# Side chains at the interface of a minibinder and a DUF5640 protein

The target is a DUF5640 domain-containing protein from Piscirickettsiaceae, and the binder is a 63-residue minibinder with three helices.

Target sequence: MKPLYTLILSLFLLGIAACSNTSDPGPLAGKWQLTGQVDMTISFRPGETEANGVIEKVHYKIEGKDVLVTYLEGMAKGMTMRYTLIDDQTAITNLGTLKKRPPNENSAPLSD

Starting binder sequence: SPEEEREAERIVDRIFHKLEVEGTPKEEVAQEILDVYNEYKRKGKNPAAMNYLRFLYEDISEQ

Predicted starting complex, target first:
């Protein structure tokens, strides 16, 4: 009984994992400031990223504290970037550290 | 712009040639990528190339 239960449980877990939403950036969602080897702002939105004023379509895969971003178009098509979340405001890459920016920076009113 | 895209393609071809044909050490190629990225940033030009150079740097660094 236990060997059969273990085999069935393993198959069930594999099936559940196949249902992830590739458009959802998860904890990487929002606007971030990268500082390090390069300095830039990058935004992660459902199904797309924006960096240096360029919007590119992507798929996301969430693997624990890592978010994998696979590019679907442009010169980087087929390439995957790995972002490791240290906490909900900090992520790291080989290029440096991302710090999350306040969401109101993109919608700041001009009337004040 | 089409001109910026052609320039980016030439730069990428040069980088690839150094890495794959000339056997240039990947650390030296990675530094060249950063130098080109920062030059475009300084000039305020070719944002598509800047994004691609960033990706190349990460790809080379994972090896």
């Amino acid at each position: 009984m236990k060997p059969l239960y273990t085999l069935i449980l393993s198959l069930f877990l594999l099936g559940i994992a196949a249902c992830s939403n590739t458009s959802d950036p998860g904890p990487l969602a929002g606007k971030w400031q990268l500082t390090g080897q390069v300095d830039m702002t990058i935004s992660f939105r459902p199904g797309e990223t924006e960096a240096n004023g360029v919007i590119e379509k992507v798929h996301y895969k969430i693997e624990g504290k890592d978010v994998l971003v696979t590019y679907l178009e442009g010169m980087a098509k087929g390439m995957t970037m790995r972002y490791t979340l240290i906490d909900d405001q900090t992520a790291i890459t080989n290029l440096g550290t991302l710090k999350k920016r306040p969401p109101n920076e993109n919608s700041a009113p001009l009337s004040d | 712009s089409p001109e910026e895209e052609r320039e980016a393609e030439r730069i990428v071809d040069r980088i690839f040639h150094k890495l794959e044909v000339e056997g240039t050490p990947k650390e030296e190629v990675a530094q060249e990528i950063l130098d080109v990225y920062n030059e475009y940033k300084r000039k305020g030009k070719n944002p598509a190339a800047m994004n691609y150079l960033r990706f190349l740097y990460e790809d080379i660094s994972e090896q």

The site combines strands and loops. Target Tyr71, Met75, Ala76, Met79 and Met81 form a methionine-rich patch, and target Val38, Met40 and Leu95 offer more nonpolar surface. Polar groups come from target Gln37, Asn52, Thr93 and Asn94. The binder meets this site mainly through helix 3, with help from helix 2.

Every structure here is computed, and every gain, loss or tie is likewise an estimate rather than a measurement. Each variant makes one substitution in the binder and is compared with the baseline, the best design so far.

## The polar and methionine-rich patches

Problem: Binder Glu58, on helix 3, touches target Met81, Asn94 and Leu95. It hydrogen-bonds to target Thr93 and Asn94, and to the backbone of Asn94 and Leu95. What does Glu58→Met do?

Solution: It is predicted to impair binding. Methionine touches target Met81, Thr93 and Leu95 but makes none of the hydrogen bonds. Nonpolar contact probably cannot make up for a carboxylate that accepts bonds from both side chains and backbone.

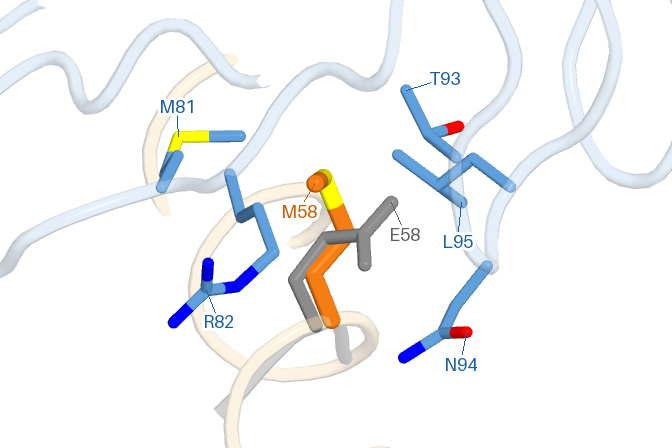
Glu58→Met beside target Met81, Thr93, Asn94 and Leu95, with the old side chain gray, the new one orange and target residues blue. Here and below, any dashes link polar atoms that lie close in one sampled model; the text goes by what most predictions agree on, which may be fewer bonds.

Problem: Binder Ala8, on helix 1, rests against target Met75. How does Ala8→Leu compare?

Solution: The variant is inferior by the score. Leucine still reaches only target Met75, and a hydrogen bond between binder Arg54 and target Tyr83 disappears. The added bulk may shift the binder without earning a new partner.

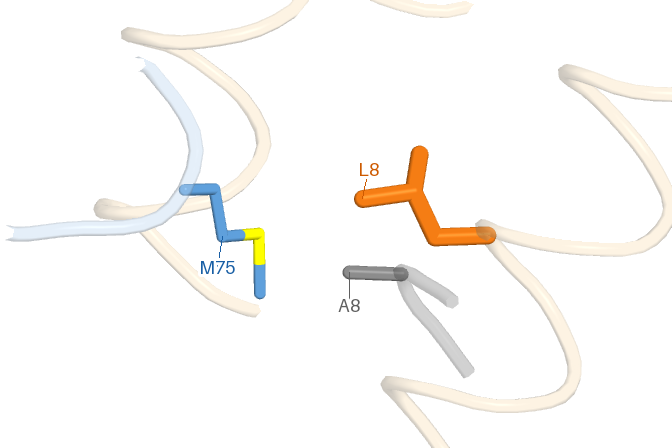
Ala8→Leu beside target Met75.

Problem: Binder Phe55, in the middle of helix 3, lies among target Tyr71, Ala76, Met79 and Met81. What follows from Phe55→Ile?

Solution: Predicted binding suffers greatly, and the binder can no longer be placed reliably on the target. Both side chains are hydrophobic, so the difficulty may lie in isoleucine's particular shape.

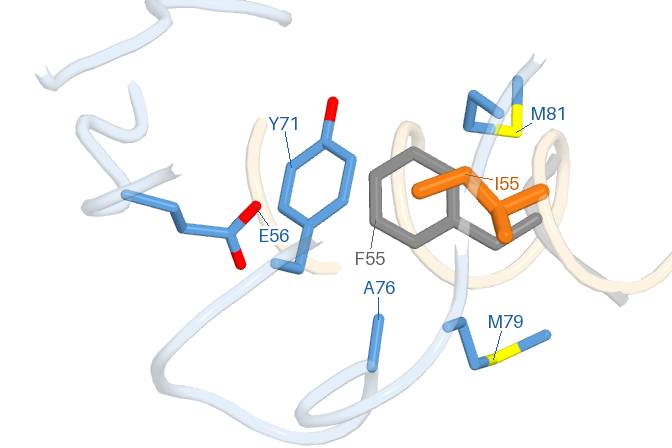
Phe55→Ile, overlaid on the baseline's pose, with target Tyr71, Ala76, Met79 and Met81.

Problem: Binder Gln31, on helix 2, has no lasting contact with the target. Where does Gln31→Lys rank?

Solution: It is about level with the baseline, so glutamine stays. Lysine finds no steady partner either, which probably explains why the added charge matters little.

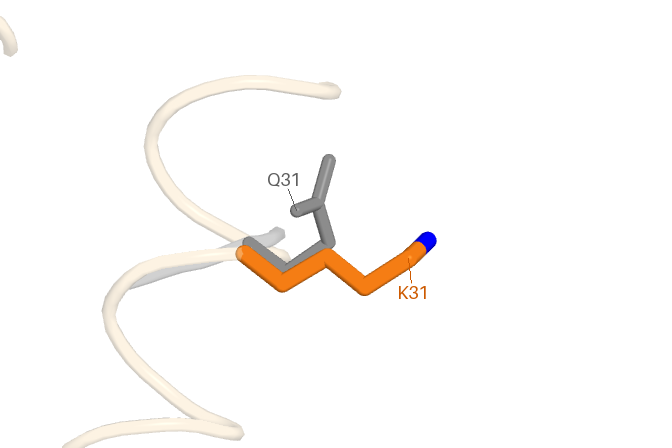
Gln31→Lys, with no target residue near enough to be drawn.

Problem: Return to binder Phe55 and its target neighbours Tyr71, Ala76, Met79 and Met81. What happens with Phe55→Lys?

Solution: The variant is far inferior by the score, and no dependable bound arrangement emerges. Burying an ammonium group means stripping away its water, a cost these largely nonpolar neighbours are unlikely to repay.

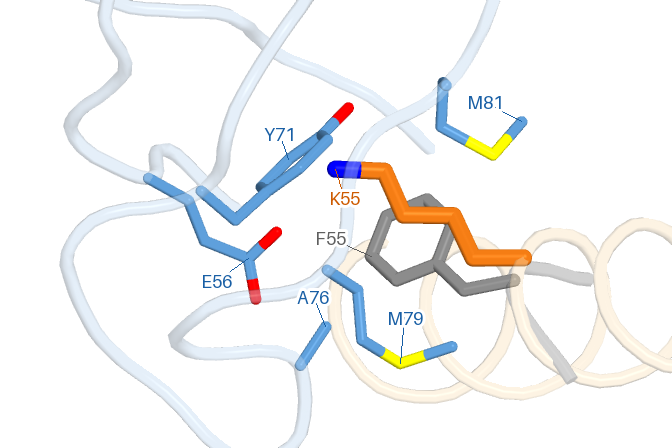
Phe55→Lys, overlaid on the baseline's pose, with target Tyr71, Ala76, Met79 and Met81.

Problem: And what of Phe55→Arg, facing the same target residues?

Solution: This is predicted to impair binding severely, again leaving the binder's position uncertain. Arginine ends in a flat group, as phenylalanine does, but its charge and length probably suit the patch poorly.

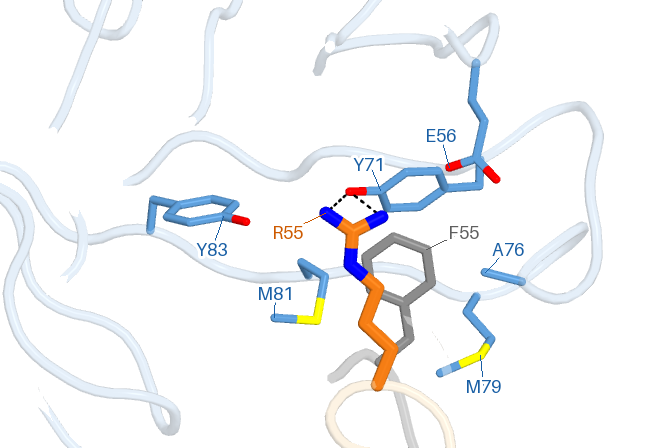
Phe55→Arg among target Glu56, Tyr71, Ala76, Met79, Met81 and Tyr83.

## The target's loops

Problem: Binder Tyr37, on helix 2, leans on target Val38 and hydrogen-bonds to target Asn52. What is the effect of Tyr37→Met?

Solution: Predicted binding is essentially unchanged, and tyrosine is retained. Methionine keeps the contact with target Val38 but lacks the hydrogen bond. Binder Asn51 exchanges its contacts with target Ala51 and Asn52 for a hydrogen bond to target Glu56. Meanwhile, binder Asn38 bonds to the backbone of target Gln37, and binder Lys41 settles against target Asp39. These gains may offset the losses.

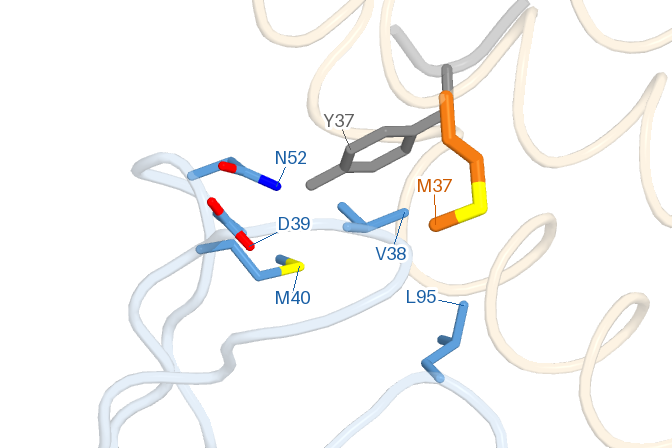
Tyr37→Met near target Val38, Asp39, Met40 and Asn52.

Problem: Binder Met50, early in helix 3, touches target Asn52. How does Met50→Tyr fare?

Solution: By the score it is far inferior. There is no trustworthy complex to inspect, but a rigid ring may not fit where a flexible methionine can bend.

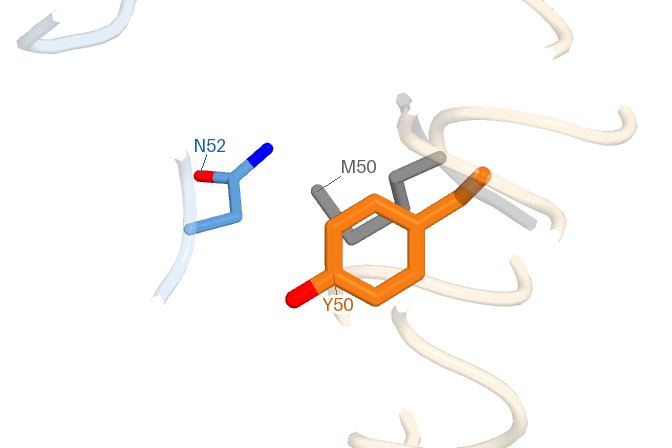
Met50→Tyr beside target Asn52.

Problem: Binder Tyr57, on helix 3, lies against target Asn94 and Leu95. What should we expect from Tyr57→Asn?

Solution: The substitution is predicted to impair binding greatly, and the binder finds no well-defined placement. A short, polar amide probably cannot cover this target loop as a broad ring does.

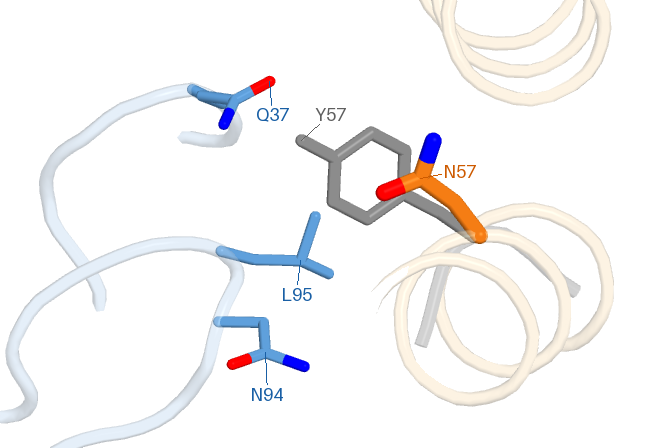
Tyr57→Asn with target Gln37, Asn94 and Leu95.

Problem: Binder Ala49, near the start of helix 3, makes no consistent target contact. What comes of Ala49→Phe?

Solution: The variant is superior by the score and becomes the baseline. The ring reaches target Met75, while binder Ala8 loses touch with that residue and binder Met50 with target Asn52. Aromatic rings pair well with methionine's polarizable sulfur, and this contact plausibly outweighs those given up.

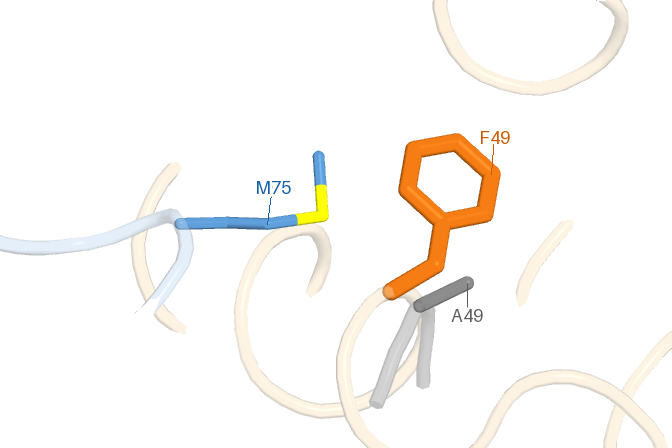
Ala49→Phe beside target Met75.

Problem: The baseline now carries Phe49. Binder Leu34, on helix 2, sits against target Gln37. What does Leu34→Arg do?

Solution: Predicted binding falls sharply, with no reliable bound structure. Although the target partner is polar, leucine may be covering its methylene groups, a role that a long, charged side chain could fill poorly.

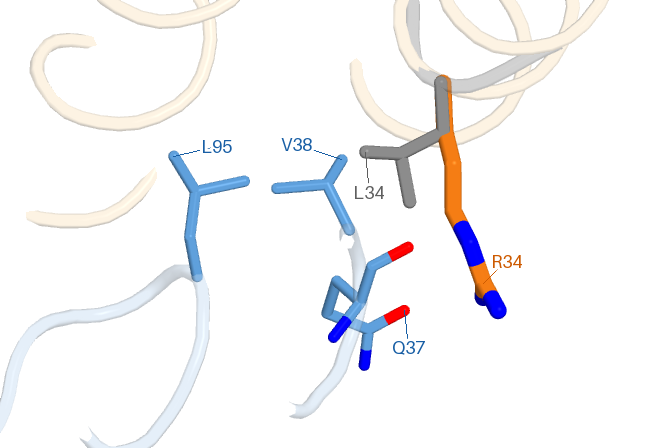
Leu34→Arg, overlaid on the baseline's pose, with target Gln37, Val38 and Leu95.

## The face of helix 3

Problem: Binder Glu58 still touches target Met81 and hydrogen-bonds along target Thr93, Asn94 and Leu95. How does Glu58→Pro compare?

Solution: It is far inferior by the score, and the complex cannot be modelled with confidence. Proline removes the carboxylate and lacks the backbone NH that a helix uses, so it probably disturbs both the interface and helix 3 itself.

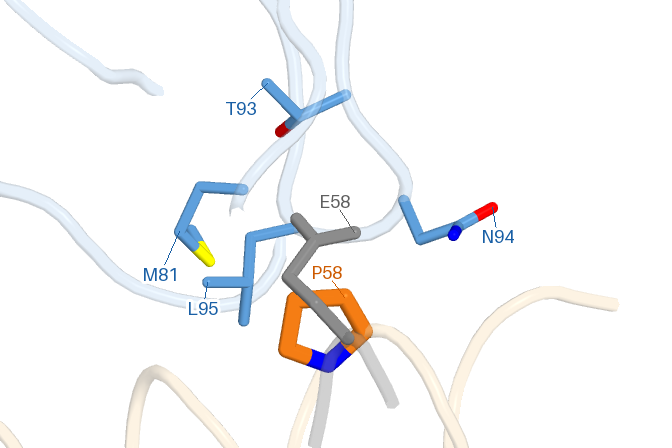
Glu58→Pro, overlaid on the baseline's pose, with target Met81, Thr93, Asn94 and Leu95.

Problem: Binder Phe55 remains among target Tyr71, Ala76, Met79 and Met81. What is the result of Phe55→Trp?

Solution: It is predicted to impair binding heavily, with no convincing placement of the binder. Tryptophan preserves aromatic character, but its double ring is probably too large for the space.

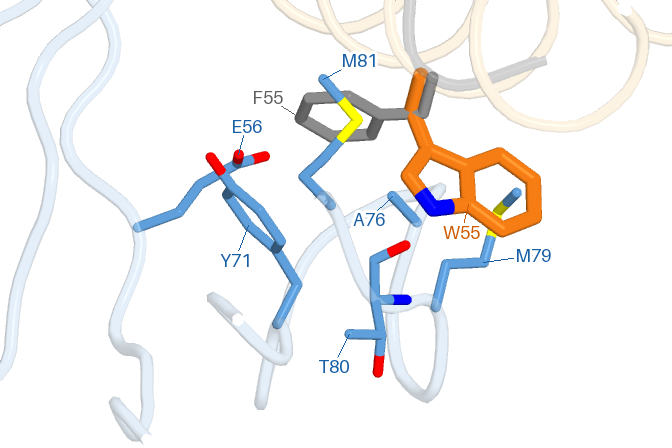
Phe55→Trp, overlaid on the baseline's pose, with target Tyr71, Ala76, Met79 and Met81.

Problem: At that same patch, how does Phe55→Ile fare now that the binder carries Phe49?

Solution: The variant is again far inferior by the score. This time a complex can be examined, and isoleucine touches the same target residues as phenylalanine. Elsewhere, binder Pro47 leaves target Asn52 and Val54, binder Asn51 trades its hydrogen bond to the backbone of target Ala51 for one to target Glu56, and binder Tyr37 meets target Met40. Accommodating isoleucine may displace the start of helix 3.

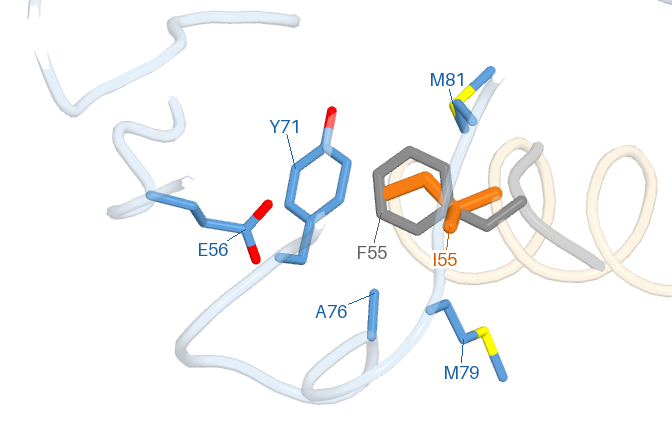
Phe55→Ile among target Glu56, Tyr71, Ala76, Met79 and Met81.

Problem: Consider binder Glu58, with its bonds to target Thr93, Asn94 and the neighbouring backbone. What happens with Glu58→Gln?

Solution: This is predicted to impair binding. Glutamine stays against target Met81 but gives up the original hydrogen bonds, bonding instead to the backbone of target Thr80. The side chains are nearly equal in size, which suggests that the loop prefers a charged acceptor to a neutral amide.

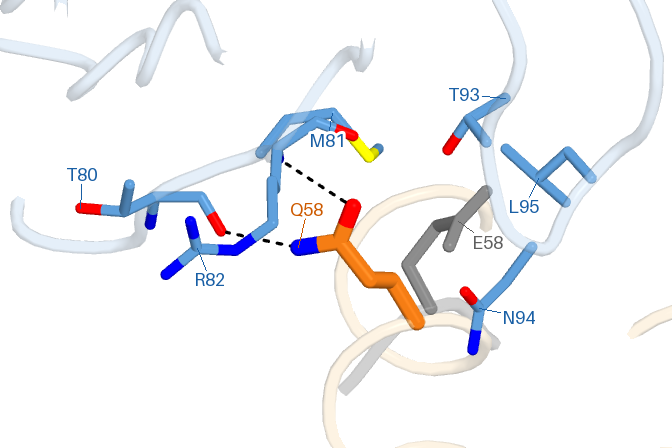
Glu58→Gln with target Thr80, Met81, Thr93, Asn94 and Leu95.

Problem: Binder Arg54, on helix 3, contacts target Met40 and Leu95 in the current baseline. Where does Arg54→Leu rank?

Solution: It is superior by the score, and Leu54 joins Phe49 in the baseline. Leucine keeps both contacts and adds target Val38. These partners are all hydrophobic, so leucine probably covers them without the cost of partly burying a charge.

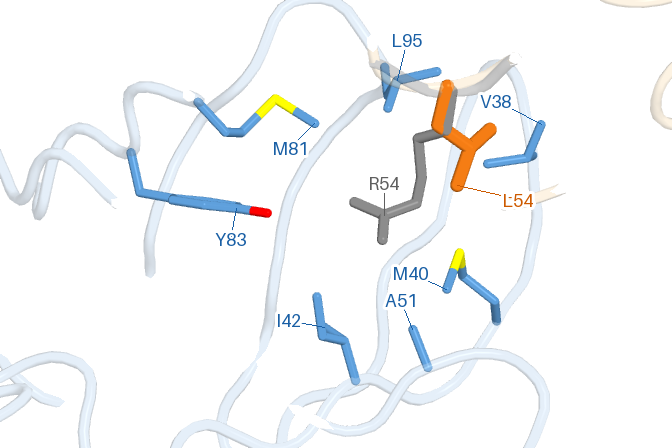
Arg54→Leu among target Val38, Met40, Tyr83 and Leu95.

Problem: In this baseline, binder Tyr57 touches target Gln37 as well as Asn94 and Leu95. What does Tyr57→Asn do here?

Solution: Predicted binding drops steeply. Asparagine only grazes target Asn94 and Leu95. Binder Glu58 also loses its hydrogen bonds to their backbone and its packing against target Leu95. The tyrosine ring thus seems both to cover the loop and to help hold its neighbour in place.

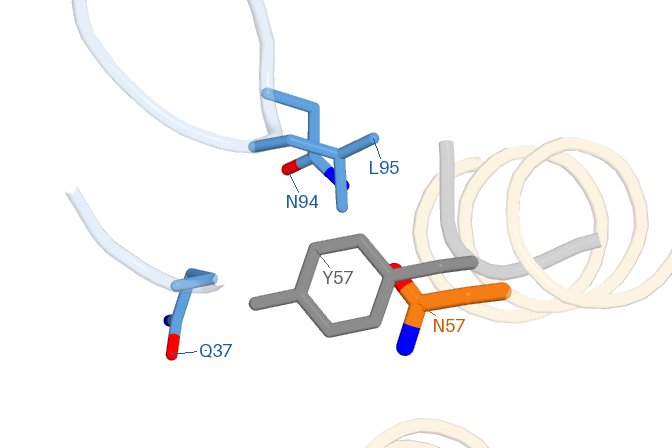
Tyr57→Asn beside target Gln37, Asn94 and Leu95.

Problem: Binder Phe55 now contacts target Tyr71, Ala76, Met79, Thr80 and Met81. What follows from Phe55→Val?

Solution: It is predicted to improve binding, and Val55 is carried forward. Valine keeps all these partners except target Thr80, and its compact shape may let the helix sit comfortably against the patch. The contacts do not explain why it differs so much from isoleucine. Only valine is tried alongside binder Leu54, so that neighbour may matter too.

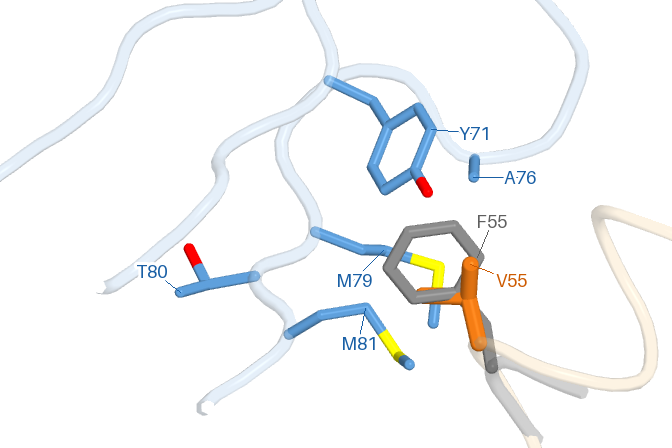
Phe55→Val among target Tyr71, Ala76, Met79, Thr80 and Met81.

Problem: Binder Glu58 now touches target Met81 and Asn94, hydrogen-bonding to the latter's side chain and backbone. How does Glu58→Asp compare?

Solution: The two are about equal by the score, so glutamate stays. Aspartate touches target Met81 and hydrogen-bonds to target Thr93 and Asn94, without the backbone bond. A carboxylate appears able to serve this loop at either length.

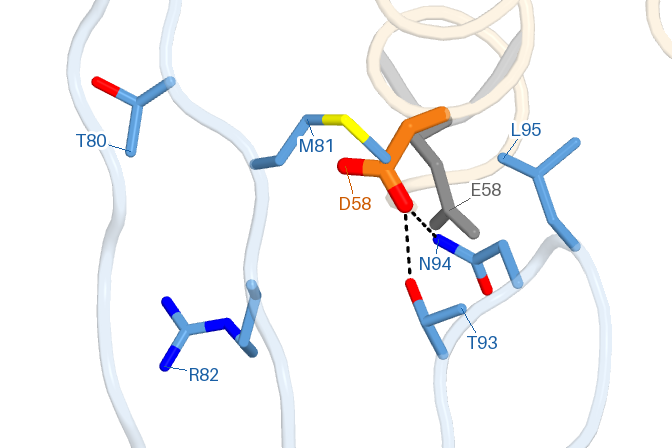
Glu58→Asp with target Met81, Thr93 and Asn94.

## The whole interface

The best design overall is Ala49→Phe + Arg54→Leu + Phe55→Val. It is far superior to the start by the score, and its interface is predicted with confidence.

Final binder sequence: SPEEEREAERIVDRIFHKLEVEGTPKEEVAQEILDVYNEYKRKGKNPAFMNYLLVLYEDISEQ

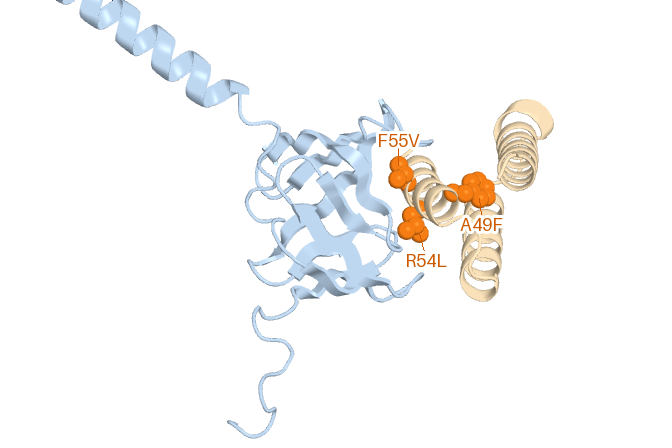
The final complex, with the target pale blue, the binder pale orange and the substituted binder side chains Phe49, Leu54 and Val55 as orange spheres.

What does this target want from a binder? The predictions favor a well-fitted hydrophobic face on helix 3. That means an aromatic ring at binder position 49 for target Met75, and leucine at position 54 for target Val38, Met40 and Leu95. Beside that leucine, they favor a compact valine at position 55 for the methionine-rich patch. Near target Asn94, they favor tyrosine at binder position 57 and a carboxylate, glutamate or aspartate, at 58.

Around this core, the predictions support keeping binder Ala8, Leu34 and Met50, though each is compared with only one alternative. Binder position 31 tolerates lysine, and 37 tolerates methionine. Binder Lys41, Pro47, Asn51, Tyr52, Asp59, Ser61 and Glu62 also contact the target, but no variant tests them.

The predictions disfavor lysine, arginine, tryptophan and isoleucine at binder position 55, asparagine at 57, and methionine, glutamine or especially proline at 58. They also weigh against leucine at 8, arginine at 34 and tyrosine at 50. Across this site, they favor nonpolar side chains of fitting size and shape on the nonpolar surfaces, with an acidic group where the target loop offers hydrogen-bond donors.